Q: What chemical problem does this site on a bacterial carrier domain-containing protein pose?

A: It mixes hydrophobic side chains with polar and charged ones, mostly on helices. A binder has to cover the greasy parts without leaving buried polar groups unpartnered. All structures and binding outcomes here are model predictions, not measurements.

Q: The target is: MRKLTIEHLNQIIHECMGEPNIVTEDGLDNTFPELGCDSLAILQVEARLTQDFGVPIQELMFQKMTPRLALAYVNDNAANNDYIHMGV

The starting 91-residue minibinder is: PSVIERLREFKKRAPPSFAEAIDILIEAIENGDATVEGARSILSKFSSPEEKREFLSDMAKIDRSSRDLKEAEDYIRLHSLLKLIIKIIYQ

Structure prediction before any mutation:
């Protein structure tokens, strides 16, 4: 089972915009724009997570989401995908 | 250096398909064609989704490193084209 972690999310953001450690424990309740992600970076992160986790991109509205919500959203959808794969 | 100069410098070390796409990107920037048609023309140089994503990643790095030029018209056009490219690749 693949889970998105803060470290993994930060790695994706770093690859997309060159800034390490944008998401901190203290910033989990700030939106991605409040943490310094511009609209291009946000689109790139959403696209990467759609590709890697199979979450529909239109459900990843990171312009208005916090990392806490984003982690929960992605991990809930990944768990549902794994449930399907595990032969339910 | 300008965004166009940075793109030309990157082009010197790029594979042929990337170099061709960069030429179209530069032309779109110079002509003010930050349009969906321009973005499609740039991506037409790639047959694989992986190449399109790799190209986007490299150009996004140039955009990111060029934030000191954020008021320049060439930068604004690059930024707009990259957002269109993402929308085409992923939507």
């Amino acid at each position: 089972m693949r889970k998105l972690t803060i470290e993994h999310l930060n790695q994706i953001i770093h690859e997309c915009m060159g800034e390490p450690n944008i998401v901190t424990e203290d910033g989990l309740d700030n939106t991605f724009p409040e943490l310094g992600c511009d609209s291009l970076a946000i689109l790139q992160v959403e696209a990467r997570l759609t590709q890697d986790f199979g979450v529909p991109i239109q459900e990843l509205m990171f312009q208005k989401m916090t990392p806490r919500l984003a982690l929960a959203y992605v991990n809930d959808n990944a768990a549902n995908n794994d449930y399907i794969h595990m032969g339910v | 250096p300008s965004v166009i100069e940075r793109l030309r410098e990157f082009k010197k070390r790029a594979p042929p398909s990337f170099a061709e796409a960069i030429d179209i990107l530069i032309e779109a920037i110079e002509n003010g064609d930050a349009t969906v048609e321009g973005a499609r023309s740039i991506l037409s140089k790639f047959s694989s989704p992986e190449e399109k994503r790799e190209f986007l990643s490299d150009m996004a790095k140039i955009d990111r490193s060029s934030r000191d030029l954020k008021e320049a018209e060439d930068y604004i056009r690059l930024h707009s084209l990259l957002k269109l490219i993402i929308k085409i690749i992923y939507q």

After the binder mutations R64->S and H79->Y, how well does it bind?

A: Probably about as well as before. Helix 4 loses a charge and helix 5 gains a larger ring, but neither design has a reliable docked position. The start remains the template, the design that each variant builds on and is compared with.

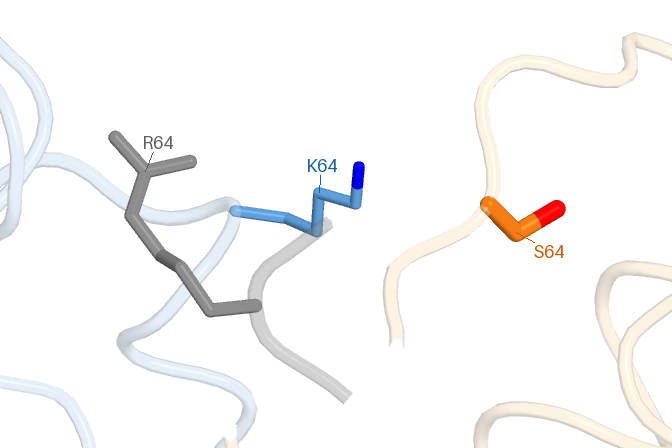
R64->S near target K64, with the old side chain gray, the new one orange and target residues blue. Only one of the repeated predictions is pictured each time, with dashes for its possible hydrogen bonds; some don't hold up in repeat predictions, and the text doesn't count them.

Q: Should the K61->L, L82->K variant bind worse than the template?

A: Yes, it is predicted to. Helix 4 trades a charge for a hydrophobic group and helix 5 does the reverse. With no settled complex, contacts cannot explain the decline.

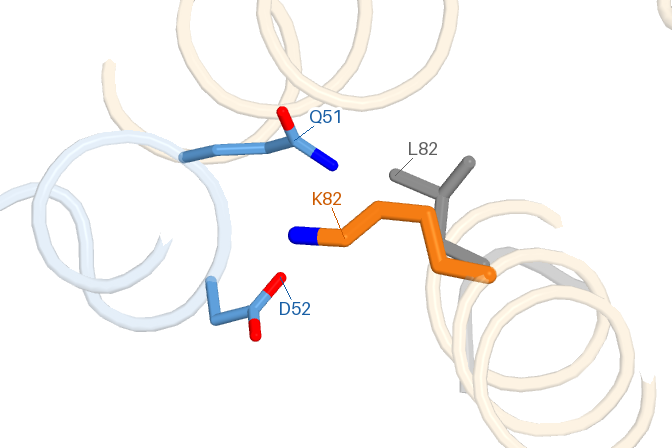
L82->K with target Q51 and D52.

Q: What would you expect K52->R to do to binding?

A: Probably weaken it. This helix 4 mutation keeps the positive charge, and the placement stays too uncertain to suggest a cause.

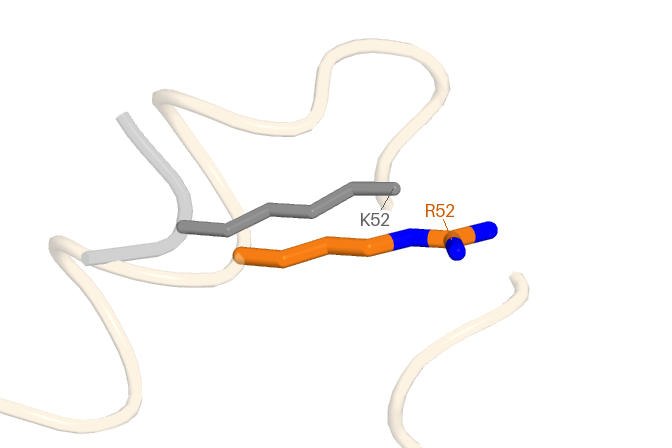
K52->R, with no target residue close enough to draw.

Q: Do R53->K and L82->R improve binding?

A: No, predicted binding worsens, still without a dependable pose. Helix 4 keeps its charge while helix 5 gains one. Both variants that charge position 82 fare worse, though each carries a second mutation.

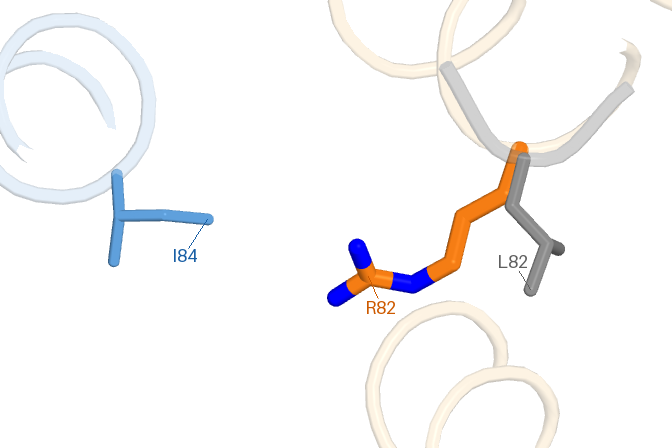
L82->R with target I84.

Q: Does the S57->Q, K83->R variant lose or gain affinity?

A: It gains a great deal in the prediction and becomes the template. A well-defined complex appears. On helix 4, Q57 hydrogen-bonds to the backbone of target E15 and rests against target M17. On helix 5, R83 lies against target L43 and forms a salt bridge with target E59. Longer reach may help at both positions, but this variant cannot divide the credit.

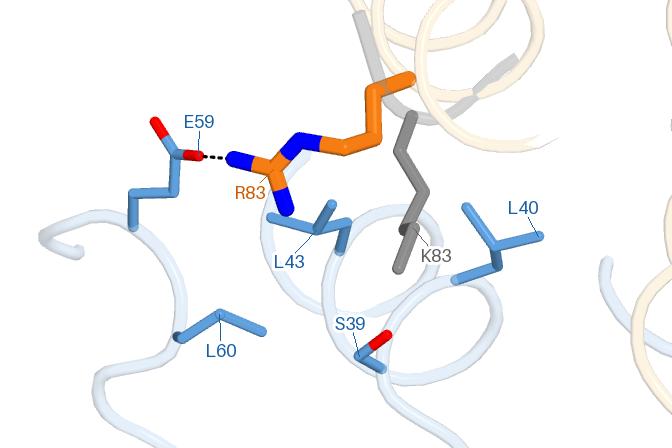
K83->R with target S39, L40, L43, E59 and L60.

Q: After Q57->E and Y90->D, how well does it bind?

A: Probably far less well, and the pose becomes unreliable. Glutamate cannot donate Q57's hydrogen bond and brings negative charge toward target E15. Aspartate removes the helix 5 ring that covered target Q44, A47 and R48. Either could be responsible.

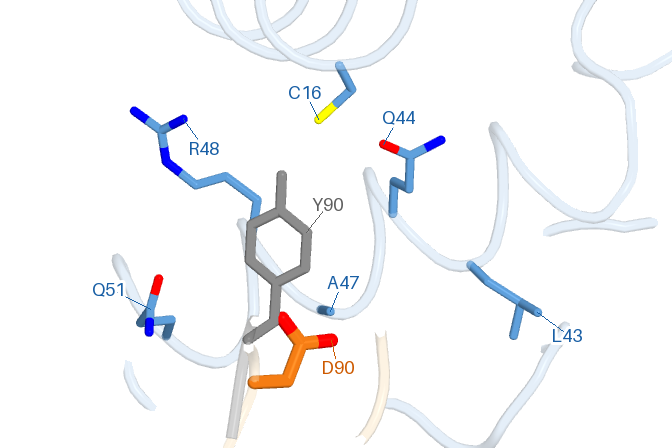
Y90->D with target Q44, A47, R48 and Q51.

Q: Should the L56->Y, I86->M variant bind worse?

A: Yes, far worse by prediction, with no stable placement. L56 on helix 4 touched target Q44, and I86 on helix 5 fitted against target L40, L43 and Q44. A bulky ring or a flexible, unbranched chain may spoil that fit.

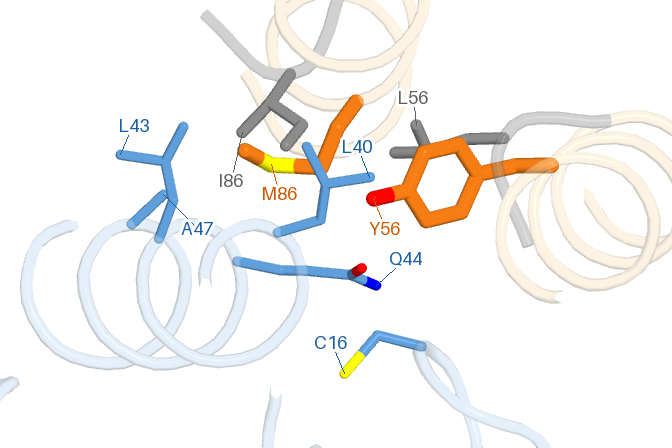
I86->M and L56->Y with target L40, L43, Q44 and A47.

Q: What would you expect from H79->F?

A: Probably much weaker binding. H79 on helix 5 sat against target L40, and with phenylalanine the docking becomes uncertain. A hydrophobic ring would seem to suit a leucine neighbour, so that contact does not explain the loss.

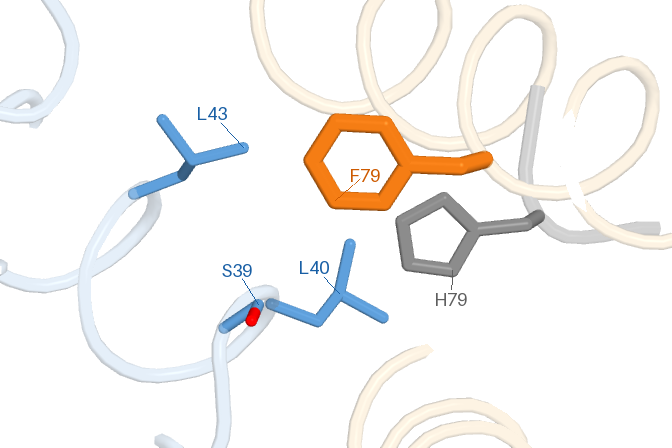
H79->F with target S39, L40 and L43.

Q: Does D63->H improve binding?

A: Yes, in the model, and it is carried forward. D63 on helix 4 touched target L40 but sat near the like charge of target D38. Histidine keeps the leucine contact and presumably relieves the repulsion.

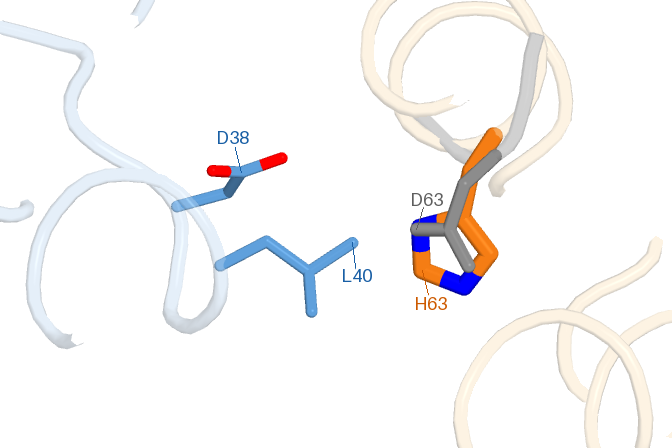
D63->H with target D38 and L40.

Q: Does Y90->F lose or gain affinity?

A: It loses heavily in the prediction. Y90 lay across target Q44, A47 and R48, with its backbone hydrogen-bonded to target Q51. F90 keeps only A47. Binder Q57 also leaves target C16 and M17, and binder R64 leaves target D38. The hydroxyl may help seat the ring among polar neighbours.

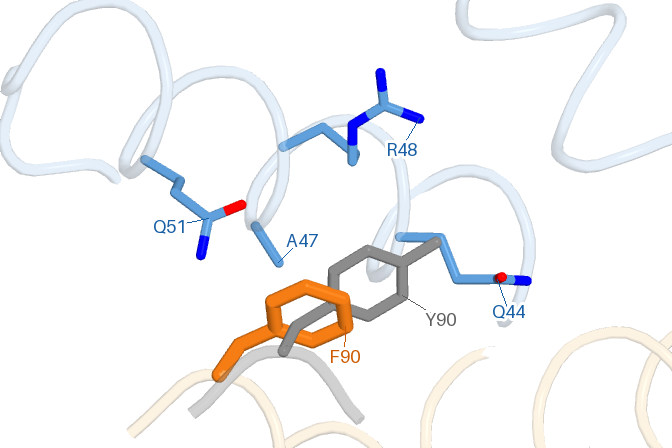
Y90->F with target Q44, A47, R48 and Q51.

Q: After A60->K, how well does it bind?

A: Probably better, and this becomes the template. Alanine on helix 4 only grazed target D38 and L40. Lysine lays its carbon chain against L40 and hydrogen-bonds to target Q44 and the backbone of target C16, apparently serving both sides of the site's chemistry.

Elsewhere, binder Q57 trades packing on target C16 and M17 for a hydrogen bond to the target E15 backbone. Binder R64 exchanges target M17 for a salt bridge with target E19, and binder Y90 gains a hydrogen bond to target Q44.

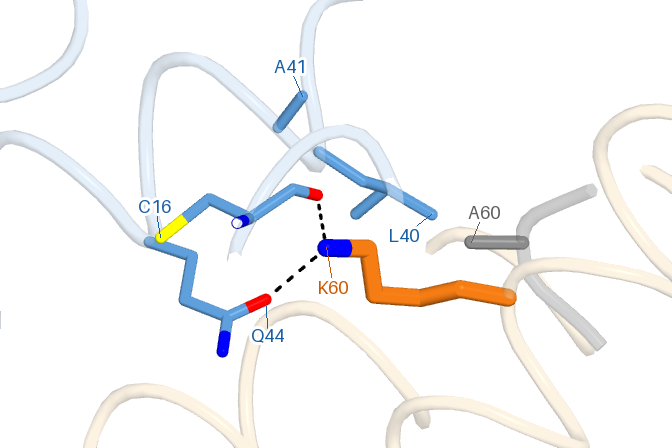
A60->K with target C16, L40, A41 and Q44.

Q: Should Q57->S bind worse than the template?

A: Yes, it is expected to. Serine seems too short to reach the target E15 backbone and makes no lasting contact. Binder R64's bridge to target E19 goes too. This reversal isolates a benefit of glutamine in this template.

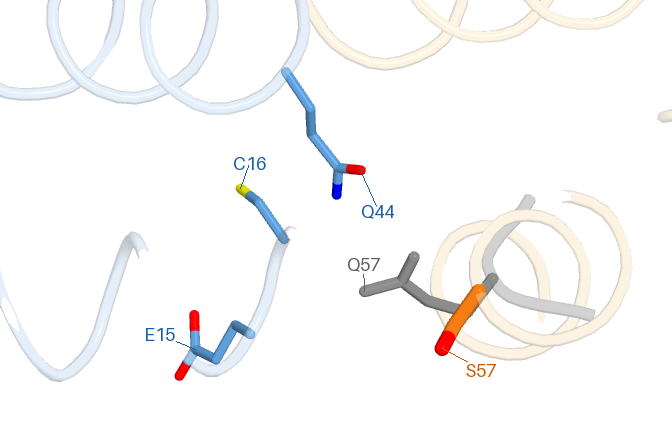
Q57->S with target E15, C16 and Q44.

Q: What would you expect I24->L to do to binding?

A: Probably nothing. Neither of these similar side chains on helix 2 steadily touches the target, and the template stays.

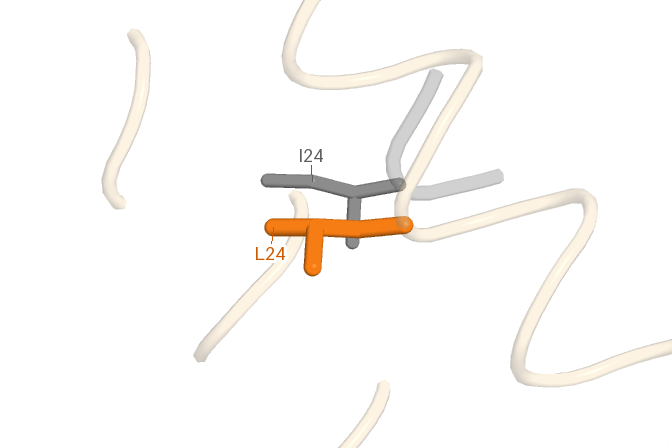
I24->L, with no target residue near enough to draw.

Q: Do P15->S and H79->F improve binding?

A: No, they are predicted to weaken it. Loop position 15 has no persistent target contact either way. F79 still touches target S39 and L40 but lacks histidine's hydrogen bond to S39. Binder R64 loses target E19, and binder I86 loses target L40. Neither mutation can be singled out.

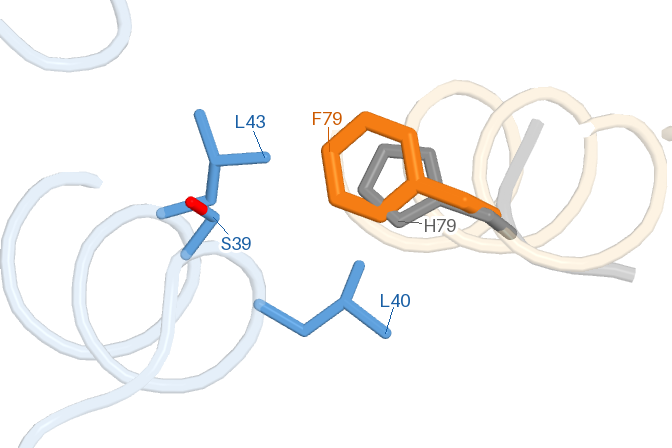
H79->F with target S39, L40 and L43.

Q: Does I86->V lose or gain affinity?

A: It loses a great deal of predicted affinity, along with a trustworthy pose. Valine is just one carbon smaller, suggesting that isoleucine's full shape is needed against target L40, L43 and Q44.

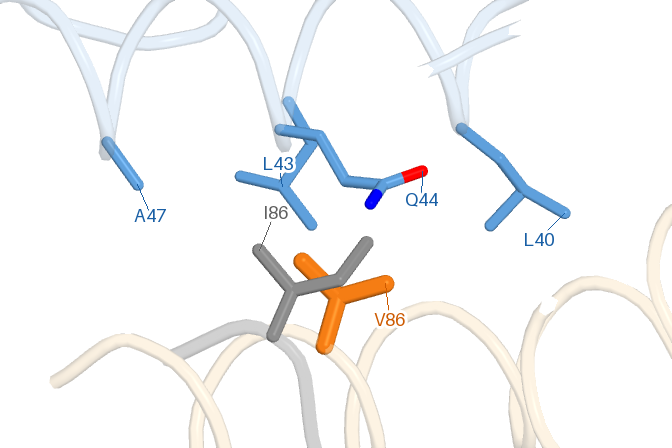
I86->V with target L40, L43, Q44 and A47.

Q: After E54->R and H79->F, how well does it bind?

A: Probably better, and both are carried forward. F79 gives up the hydrogen bond to target S39 but packs against S39, L40 and now L43, while binder R83 adds packing on target E59. Binder Q57, R64 and I86 lose their links to target E15, E19 and L40, respectively.

Position 54 on helix 4 makes no steady contact before or after, though its charge reversal might suit the site's acidic residues from a distance. F79 appeared in two poorer variants, so the gain belongs to the pair, and contacts do not fully explain it.

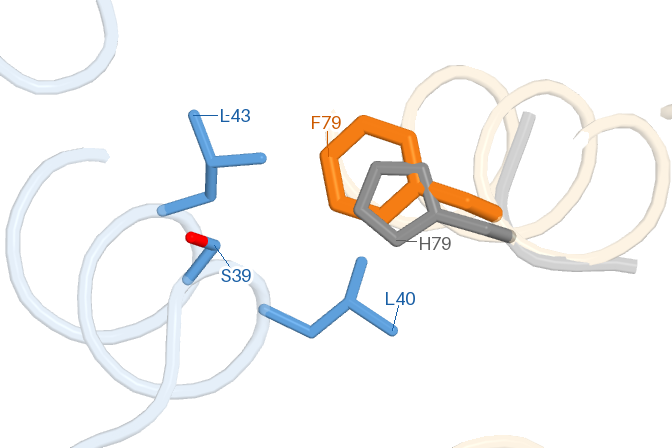
H79->F with target S39, L40 and L43.

Q: Should the R67->W, L82->F variant bind worse?

A: Yes, far worse in the model, with no convincing pose. R67, in a loop, had no regular target contact, while L82 on helix 5 nestled against target L40. Phenylalanine may crowd that spot, but tryptophan could also disturb the loop.

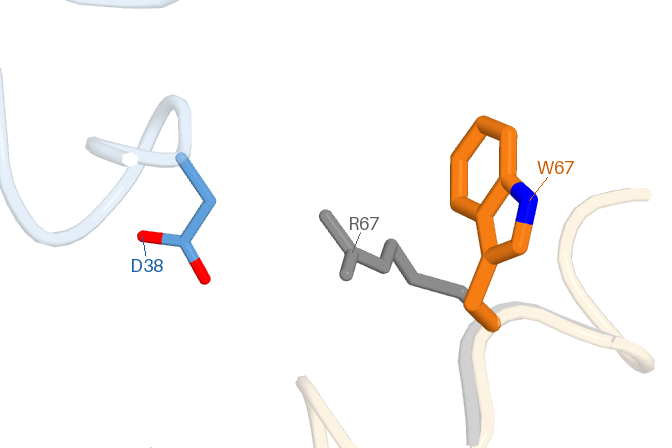
R67->W with target D38.

Q: Which design is best overall?

A: The one carrying E54->R, S57->Q, A60->K, D63->H, H79->F and K83->R. It has a confident modelled interface and is predicted to bind far better than the start.

Its sequence is: PSVIERLREFKKRAPPSFAEAIDILIEAIENGDATVEGARSILSKFSSPEEKRRFLQDMKKIHRSSRDLKEAEDYIRLFSLLRLIIKIIYQ

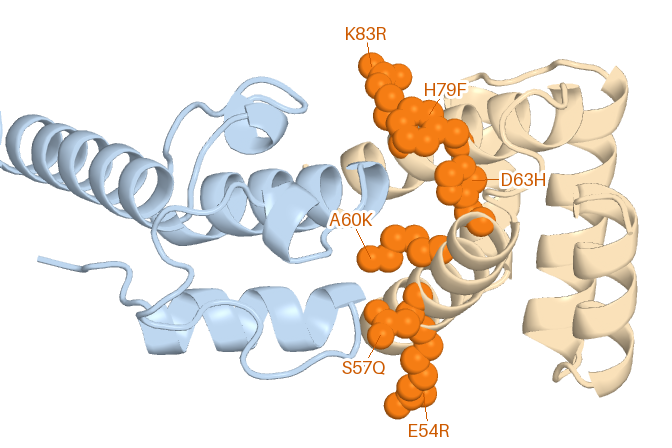
The final complex, with the target pale blue, the binder pale orange and side chains that differ from the start as orange spheres.

Q: What does this target want from a binder?

A: The predictions favor helices 4 and 5 closing around target L40 and L43, using binder K60, H63, F79, L82, R83 and I86. Position 86 prefers isoleucine and 82 is best left as leucine, while phenylalanine at 79 depends on its context.

They also favor polar partners around that patch. Binder K60 and Y90 hydrogen-bond to target Q44, K60 and R64 reach the backbone at target C16 and G36, and R83 and K87 pair with target E59. Glutamine is preferred at 57, although its contact does not persist in the final model.

The changes to avoid are a negative charge at 63 beside target D38, shrinking I86 and removing Y90's hydroxyl. Even chemically conservative swaps at this interface can cost much predicted binding.